Side-chain swaps in a nanobody against a phosphotransferase IIA component

The target, the N,N'-diacetylchitobiose-specific phosphotransferase enzyme IIA component: MEENMQEKLEEIAMMIIANSGQARSDAFAALQEAKKGNFEDAEKILKEAEESLQTAHESHRELLKMDASGEVTQVSILLCHAQDHLMGSALALDLIREMIVLYQK

The starting binder, a nanobody of 117 residues: QLQLVESGGGLVQAGGSMRLSCAASGSISKSLMGWHRQAPGKQRELVAAIYGGLTRYDDSVKGRFTISRDNTKNTVYLQMNSLKVEDTAVYYCARTDIKGGYFTRYWGQGTQVTVSS

The predicted pose of the binder on its target:
């Protein structure tokens, strides 16, 4: 069965976007719990955010493998959008982790 | 072994509607689920995909087809409205997972959809 490379890239982009979005949403939910003083709940939610972000990174690693093998001949707006979501969510998670520490002081 | 079973295909008049179902033997909540189709003499092509809260559609079916999922029943659906003769194809359910940084894809056996004019 011949695989359509454009379709595979779109699927990878979907996985990156969805997992990055979940990670960011969970990170903000964790922050809200920390603001209420619910630090055990905040930490639990933050771990879920980290797991989602790890899955997004795994999907991005597949994209990088395809690029290294010459299978990515053009960078679509969708791929740019996916990578923006990943990097933005990773930064948001890092910042929120620090904000939660501040609330515990 | 993961199993995907399509149902709901058959013969339909142009302009009509049809709903395909794909039942999975295990949880699909963390999987990318999709419908692909293969018309006679053509390559298999993606029709619609759903992952988390995101959906994507081939341009030829936008506004006419809707993909949805019921994670409690481990089932994905394709609602096809305003069917055209060119929608005639074998429709395949597909599941894509990522584990340890590796993508794996599973295919159903396919269900025939025939649209008559």

The site is mostly helical. One stretch of the target carries the nonpolar Ile12, Met14, Met15, Ile17 and Ala18 beside the acidic Glu7, Glu10 and Glu11, and a second, more polar stretch runs from Glu51 to Lys65. Residues are numbered sequentially along each chain, not by an antibody scheme.

All structures and outcomes here are computed predictions, and real binding may differ. Each design is made from, and compared with, the best one so far, called the baseline.

1. The first swap is Lys30Arg in the binder's CDR1, where the lysine has no lasting contact with the target. The predicted outcome for binding is no change. Arginine finds no steady partner either, so trading one positive side chain for another seems to matter little, and Lys30 stays.

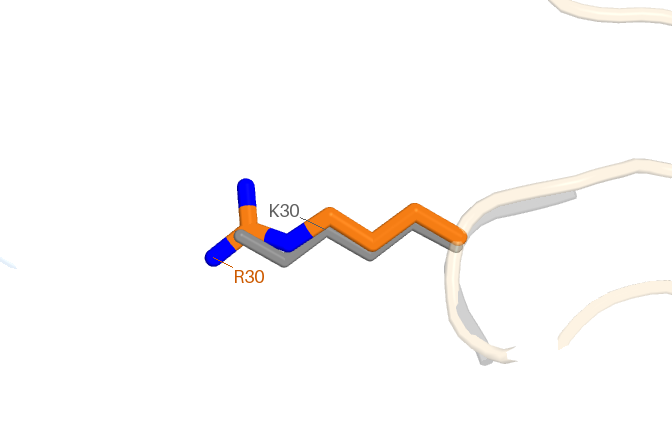
Lys30Arg, with the old side chain in gray and the new in orange; target residues, blue in other close-ups, are too distant to be drawn. Here and below, any dashes link polar atoms that lie close in one sampled model; the text follows the consensus of the predictions, so the two can differ.

2. Leu54Val shortens a CDR2 side chain that rests against the target's Met14, Ile17 and Ala18. Modelled binding is flat against the baseline. Valine gives up Ile17 but keeps the other two, apparently covering enough of this nonpolar patch. The swap is not kept.

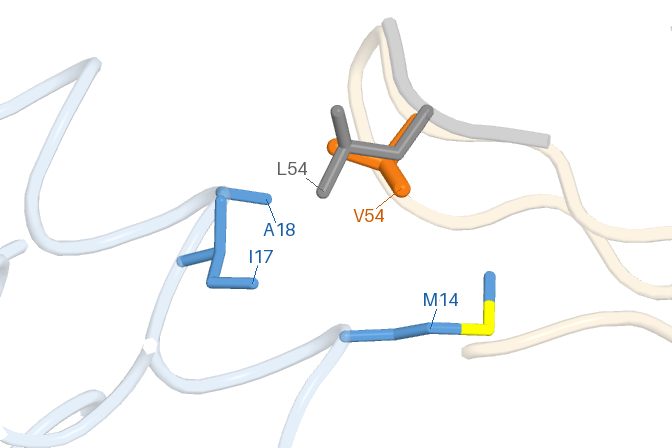
Leu54Val beside the target's Met14, Ile17 and Ala18.

3. Tyr51Val removes a CDR2 ring that lies against the target's Met14, Met15, Ala18 and Asn19 and hydrogen-bonds to Asn19. Binding, given this swap, is expected to stay level. Valine reaches only Met14 and Ala18, and framework contacts with the target's Met1 and Glu7 disappear. Tyrosine remains, though its many contacts seem to bring little net benefit.

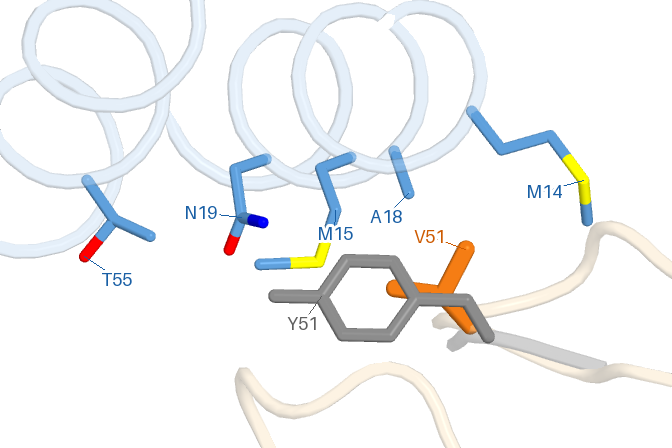
Tyr51Val with the target's Met14, Met15, Ala18 and Asn19.

4. Arg105Asn replaces a CDR3 arginine that forms a salt bridge with the target's Glu11. With it in place, predicted binding falls sharply. The binder can no longer be placed reliably, so the new contacts are unknown. Asparagine is shorter and uncharged, making loss of the bridge the likely cause, and Arg105 stays.

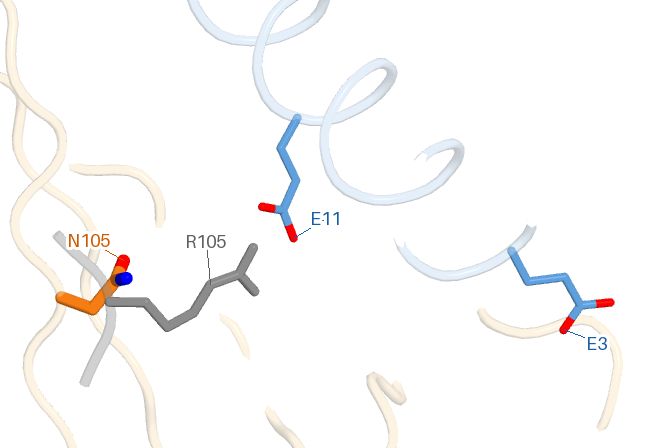
Arg105Asn near the target's Glu3 and Glu11.

5. Arg56Lys alters a CDR2 residue that leans on the target's Met14. Computed binding is about the same as for the baseline. Lysine keeps that contact and forms a salt bridge with the target's Glu10. Either long, positive side chain appears to serve, and arginine is retained.

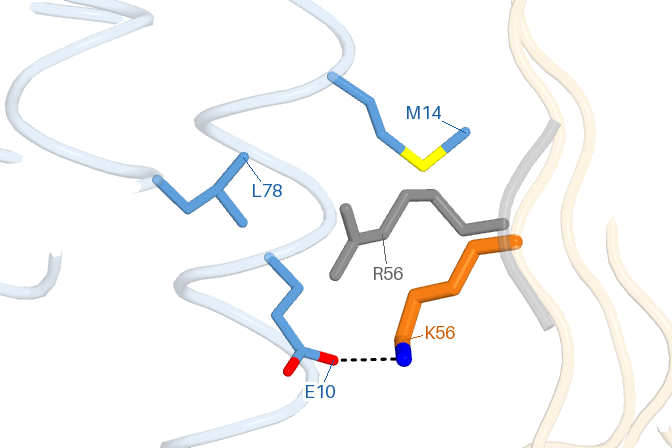
Arg56Lys with the target's Glu10, Met14 and Leu78.

6. The next swap is Thr96Arg in CDR3, where threonine only grazes the target's Glu11 and Met15. The predicted outcome is a large improvement. Arginine forms salt bridges with the target's Glu3 and Glu11, while the binder's Arg56 gains contact with Glu10. Its length probably delivers a positive charge to acidic groups that threonine cannot engage. This design becomes the baseline.

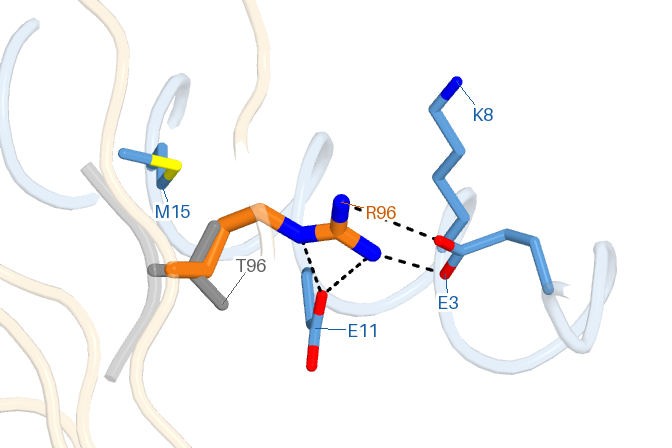
Thr96Arg among the target's Glu3, Lys8, Glu11 and Met15.

7. Ile50Phe enlarges a CDR2 residue that just brushes the target's Met14. Modelled binding is far down on the baseline, and no dependable arrangement of the complex emerges. So slight a contact does not explain the loss; the ring may disturb the binder's own packing. Ile50 stays.

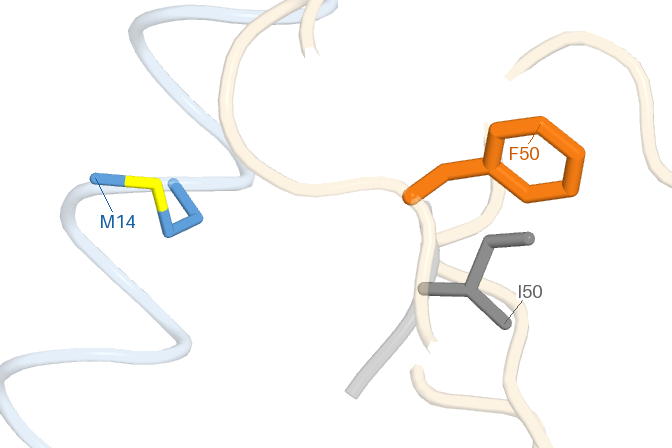
Ile50Phe next to the target's Met14.

8. Arg105His again changes the binder residue that pairs with the target's Glu11. Predicted binding drops steeply. Histidine makes only glancing contact with the target's Glu3, and the binder's Gly101 loses a backbone hydrogen bond to Lys65. Short and mostly neutral, histidine presumably cannot supply the bridge, and added packing of the binder's Arg96 against Glu11 does not compensate. The swap is set aside.

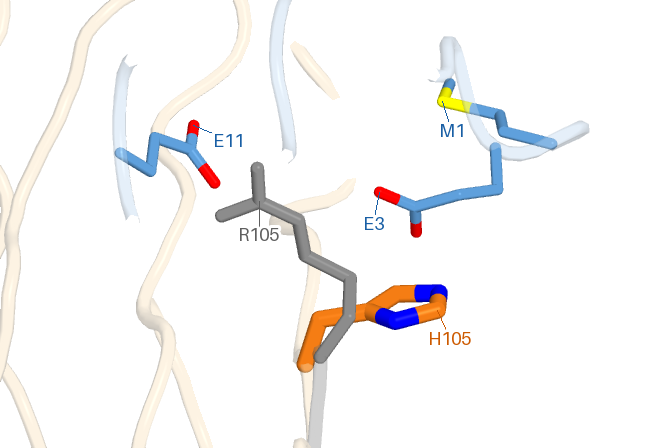
Arg105His with the target's Met1, Glu3 and Glu11.

9. Tyr51Ala cuts back the binder tyrosine that touches the target's Met14, Met15, Ala18 and Asn19. With it in place, computed binding rises, and the swap is carried forward. Alanine touches only Met14, and other binder contacts with Glu7, Glu10 and Ala18 lapse. However, the binder's Lys30 now makes a backbone hydrogen bond to Asn19 and meets the target's Glu51 and Ser52. Removing bulk may let CDR1 settle closer; valine, tried on an earlier baseline, perhaps frees too little room.

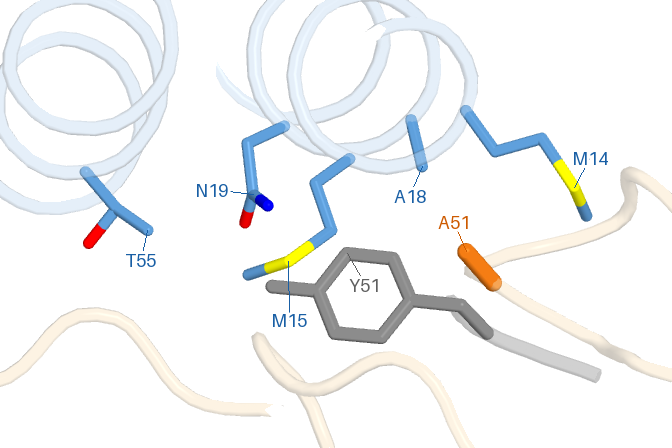
Tyr51Ala beside the target's Met14, Met15, Ala18 and Asn19.

10. Arg56Tyr replaces a binder arginine that by now forms a salt bridge with the target's Glu10 as well as touching Met14. Expected binding is weaker than for the baseline. Tyrosine keeps Met14 but has no charge for Glu10, which likely outweighs a contact gained between the binder's Arg44 and the target's Met1. Arg56 stays.

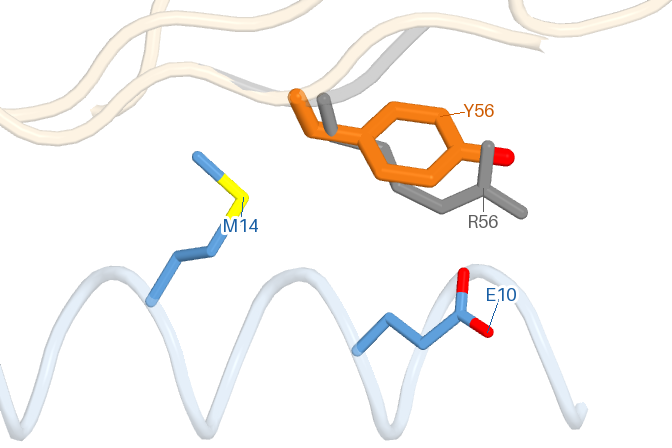
Arg56Tyr with the target's Glu10 and Met14.

11. In CDR3, Ile98Val trims a side chain that sits against the target's Glu58. The predicted outcome is an improvement, giving a new baseline. Valine keeps Glu58 and adds the target's Thr55. One carbon smaller but similarly branched, it probably fits more snugly against this helix.

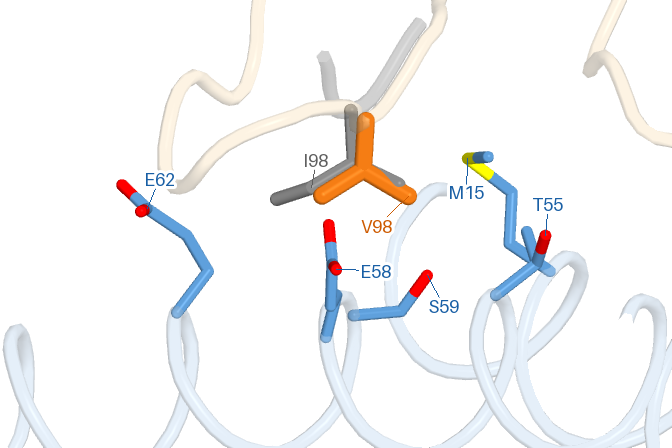
Ile98Val near the target's Thr55, Glu58 and Ser59.

12. Arg56Tyr is tried on this new baseline, where the arginine still engages the target's Glu10 and Met14. Modelled binding is down. The Glu10 bridge goes, as does one between the binder's Arg105 and the target's Glu7, although the binder's Ala49 gains contact with Met14. The repeat supports a role for positive charge here, and the swap is dropped.

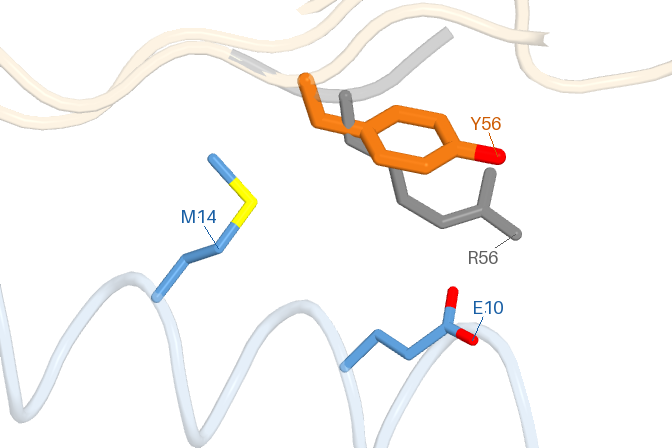
Arg56Tyr on the later baseline, with the target's Glu10 and Met14.

13. Val98Tyr puts an aromatic ring where the binder's valine meets the target's Thr55 and Glu58. Binding is predicted to drop. Tyrosine holds only Glu58, and the backbone hydrogen bond from the binder's Gly101 to the target's Lys65 is lost. The ring may push CDR3 out of position, consistent with valine also outdoing isoleucine. Val98 stays.

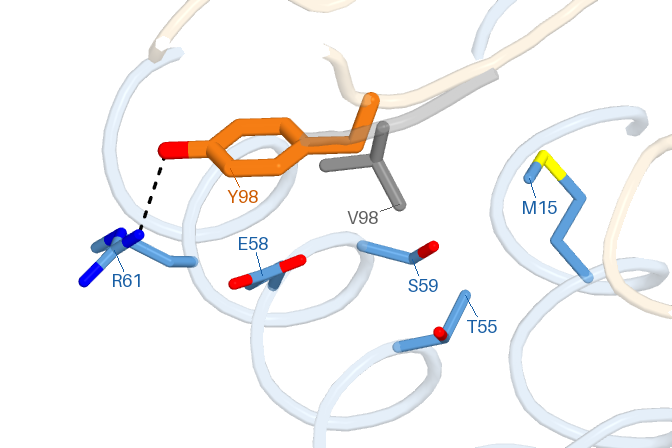
Val98Tyr among the target's Thr55, Glu58, Ser59 and Arg61.

14. Ile50Ser puts a small polar residue where the binder scarcely reaches the target's Met14. With it in place, computed binding stays level. Serine is equally marginal, while the binder's Trp107 picks up the target's Met1. This position seems to tolerate shrinking far better than the bulk of phenylalanine. The baseline is unchanged.

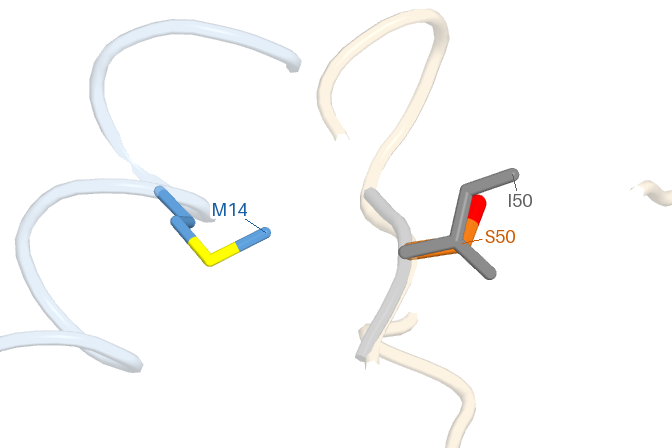
Ile50Ser next to the target's Met14.

15. Gly52Ile adds a side chain to a CDR2 position in faint contact with the target's Ala18. Predicted binding is weaker than for the baseline. Isoleucine only skims the target's Ala18 and Gln22, and the binder's Ala51 comes off Met14. The loop may need glycine's small size or backbone freedom, and Gly52 is kept.

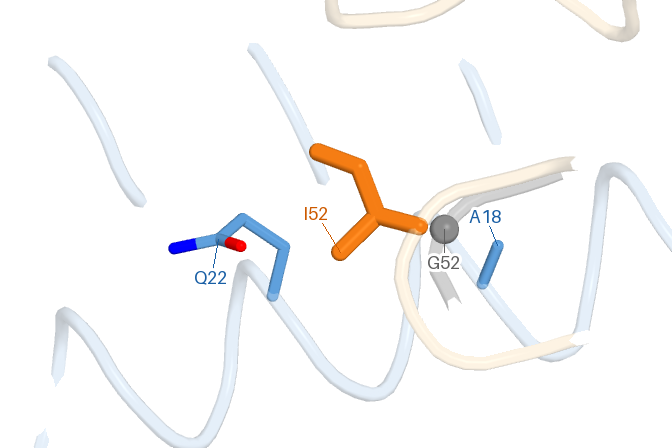
Gly52Ile with the target's Ala18 and Gln22.

16. In CDR1, Leu32Glu replaces a leucine nestled against the target's Glu11, Met14 and Met15. The expected outcome is a decline in binding. Glutamate loses Met14 and brings its negative charge close to Glu11, and the binder's Arg105 loses its bridge to Glu7. Repulsion and poorer nonpolar packing probably both contribute, and Leu32 stays.

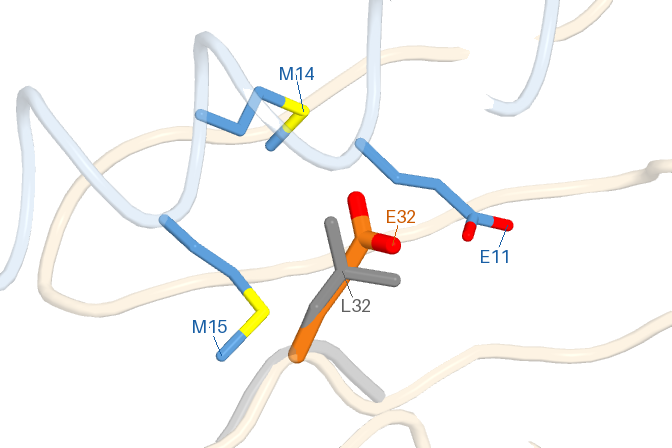
Leu32Glu beside the target's Glu11, Met14 and Met15.

17. Leu54Gly removes the binder side chain covering the target's Met14 and Ile17. Modelled binding is far below the baseline, and the binder's placement becomes uncertain. Unlike valine, glycine offers this patch no nonpolar side chain, and it may also loosen CDR2. Leu54 is retained.

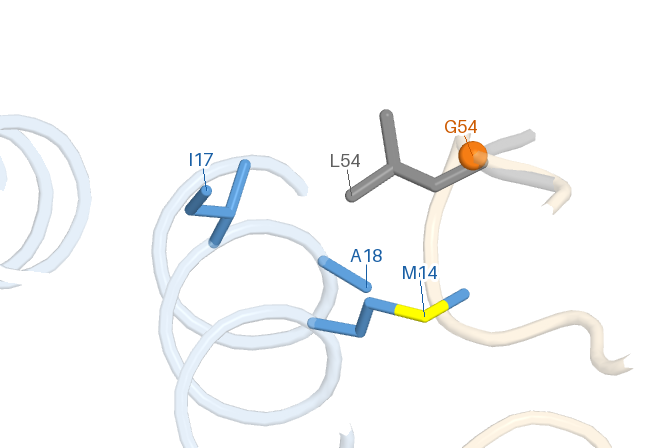
Leu54Gly, laid onto the earlier design's pose, with the target's Met14, Ile17 and Ala18.

The best design overall is design 11, which carries Tyr51Ala/Thr96Arg/Ile98Val and is predicted, with a confidently modelled interface, to bind far better than the start: QLQLVESGGGLVQAGGSMRLSCAASGSISKSLMGWHRQAPGKQRELVAAIAGGLTRYDDSVKGRFTISRDNTKNTVYLQMNSLKVEDTAVYYCARRDVKGGYFTRYWGQGTQVTVSS

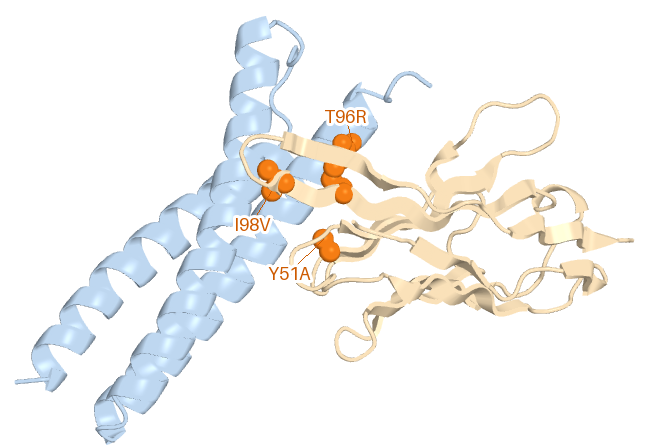
The whole final complex, with the target in pale blue, the binder in pale orange and the side chains that differ from the start as orange spheres.

Against this target, the predictions favor long, positive side chains facing the acidic residues near its N-terminus. The binder's Arg96 pairs with the target's Glu3 and Glu11, Arg105 with Glu7 and Glu11, and Arg56, where lysine also serves, with Glu10. They also favor nonpolar cover for the target's Met14, Met15 and Ile17, supplied by the binder's Leu32 and Leu54, with valine tolerated at 54. The binder's Phe103 lies against the target's Ile12 and Met15 too, though no swap tests it.

Elsewhere on the binder, the predictions prefer small residues: alanine at 51, glycine at 52 and valine at 98. They argue against added bulk at 50, 52 or 98, loss of the positive charge at 56 or 105, an acidic residue at 32, and removal of the side chain at 54.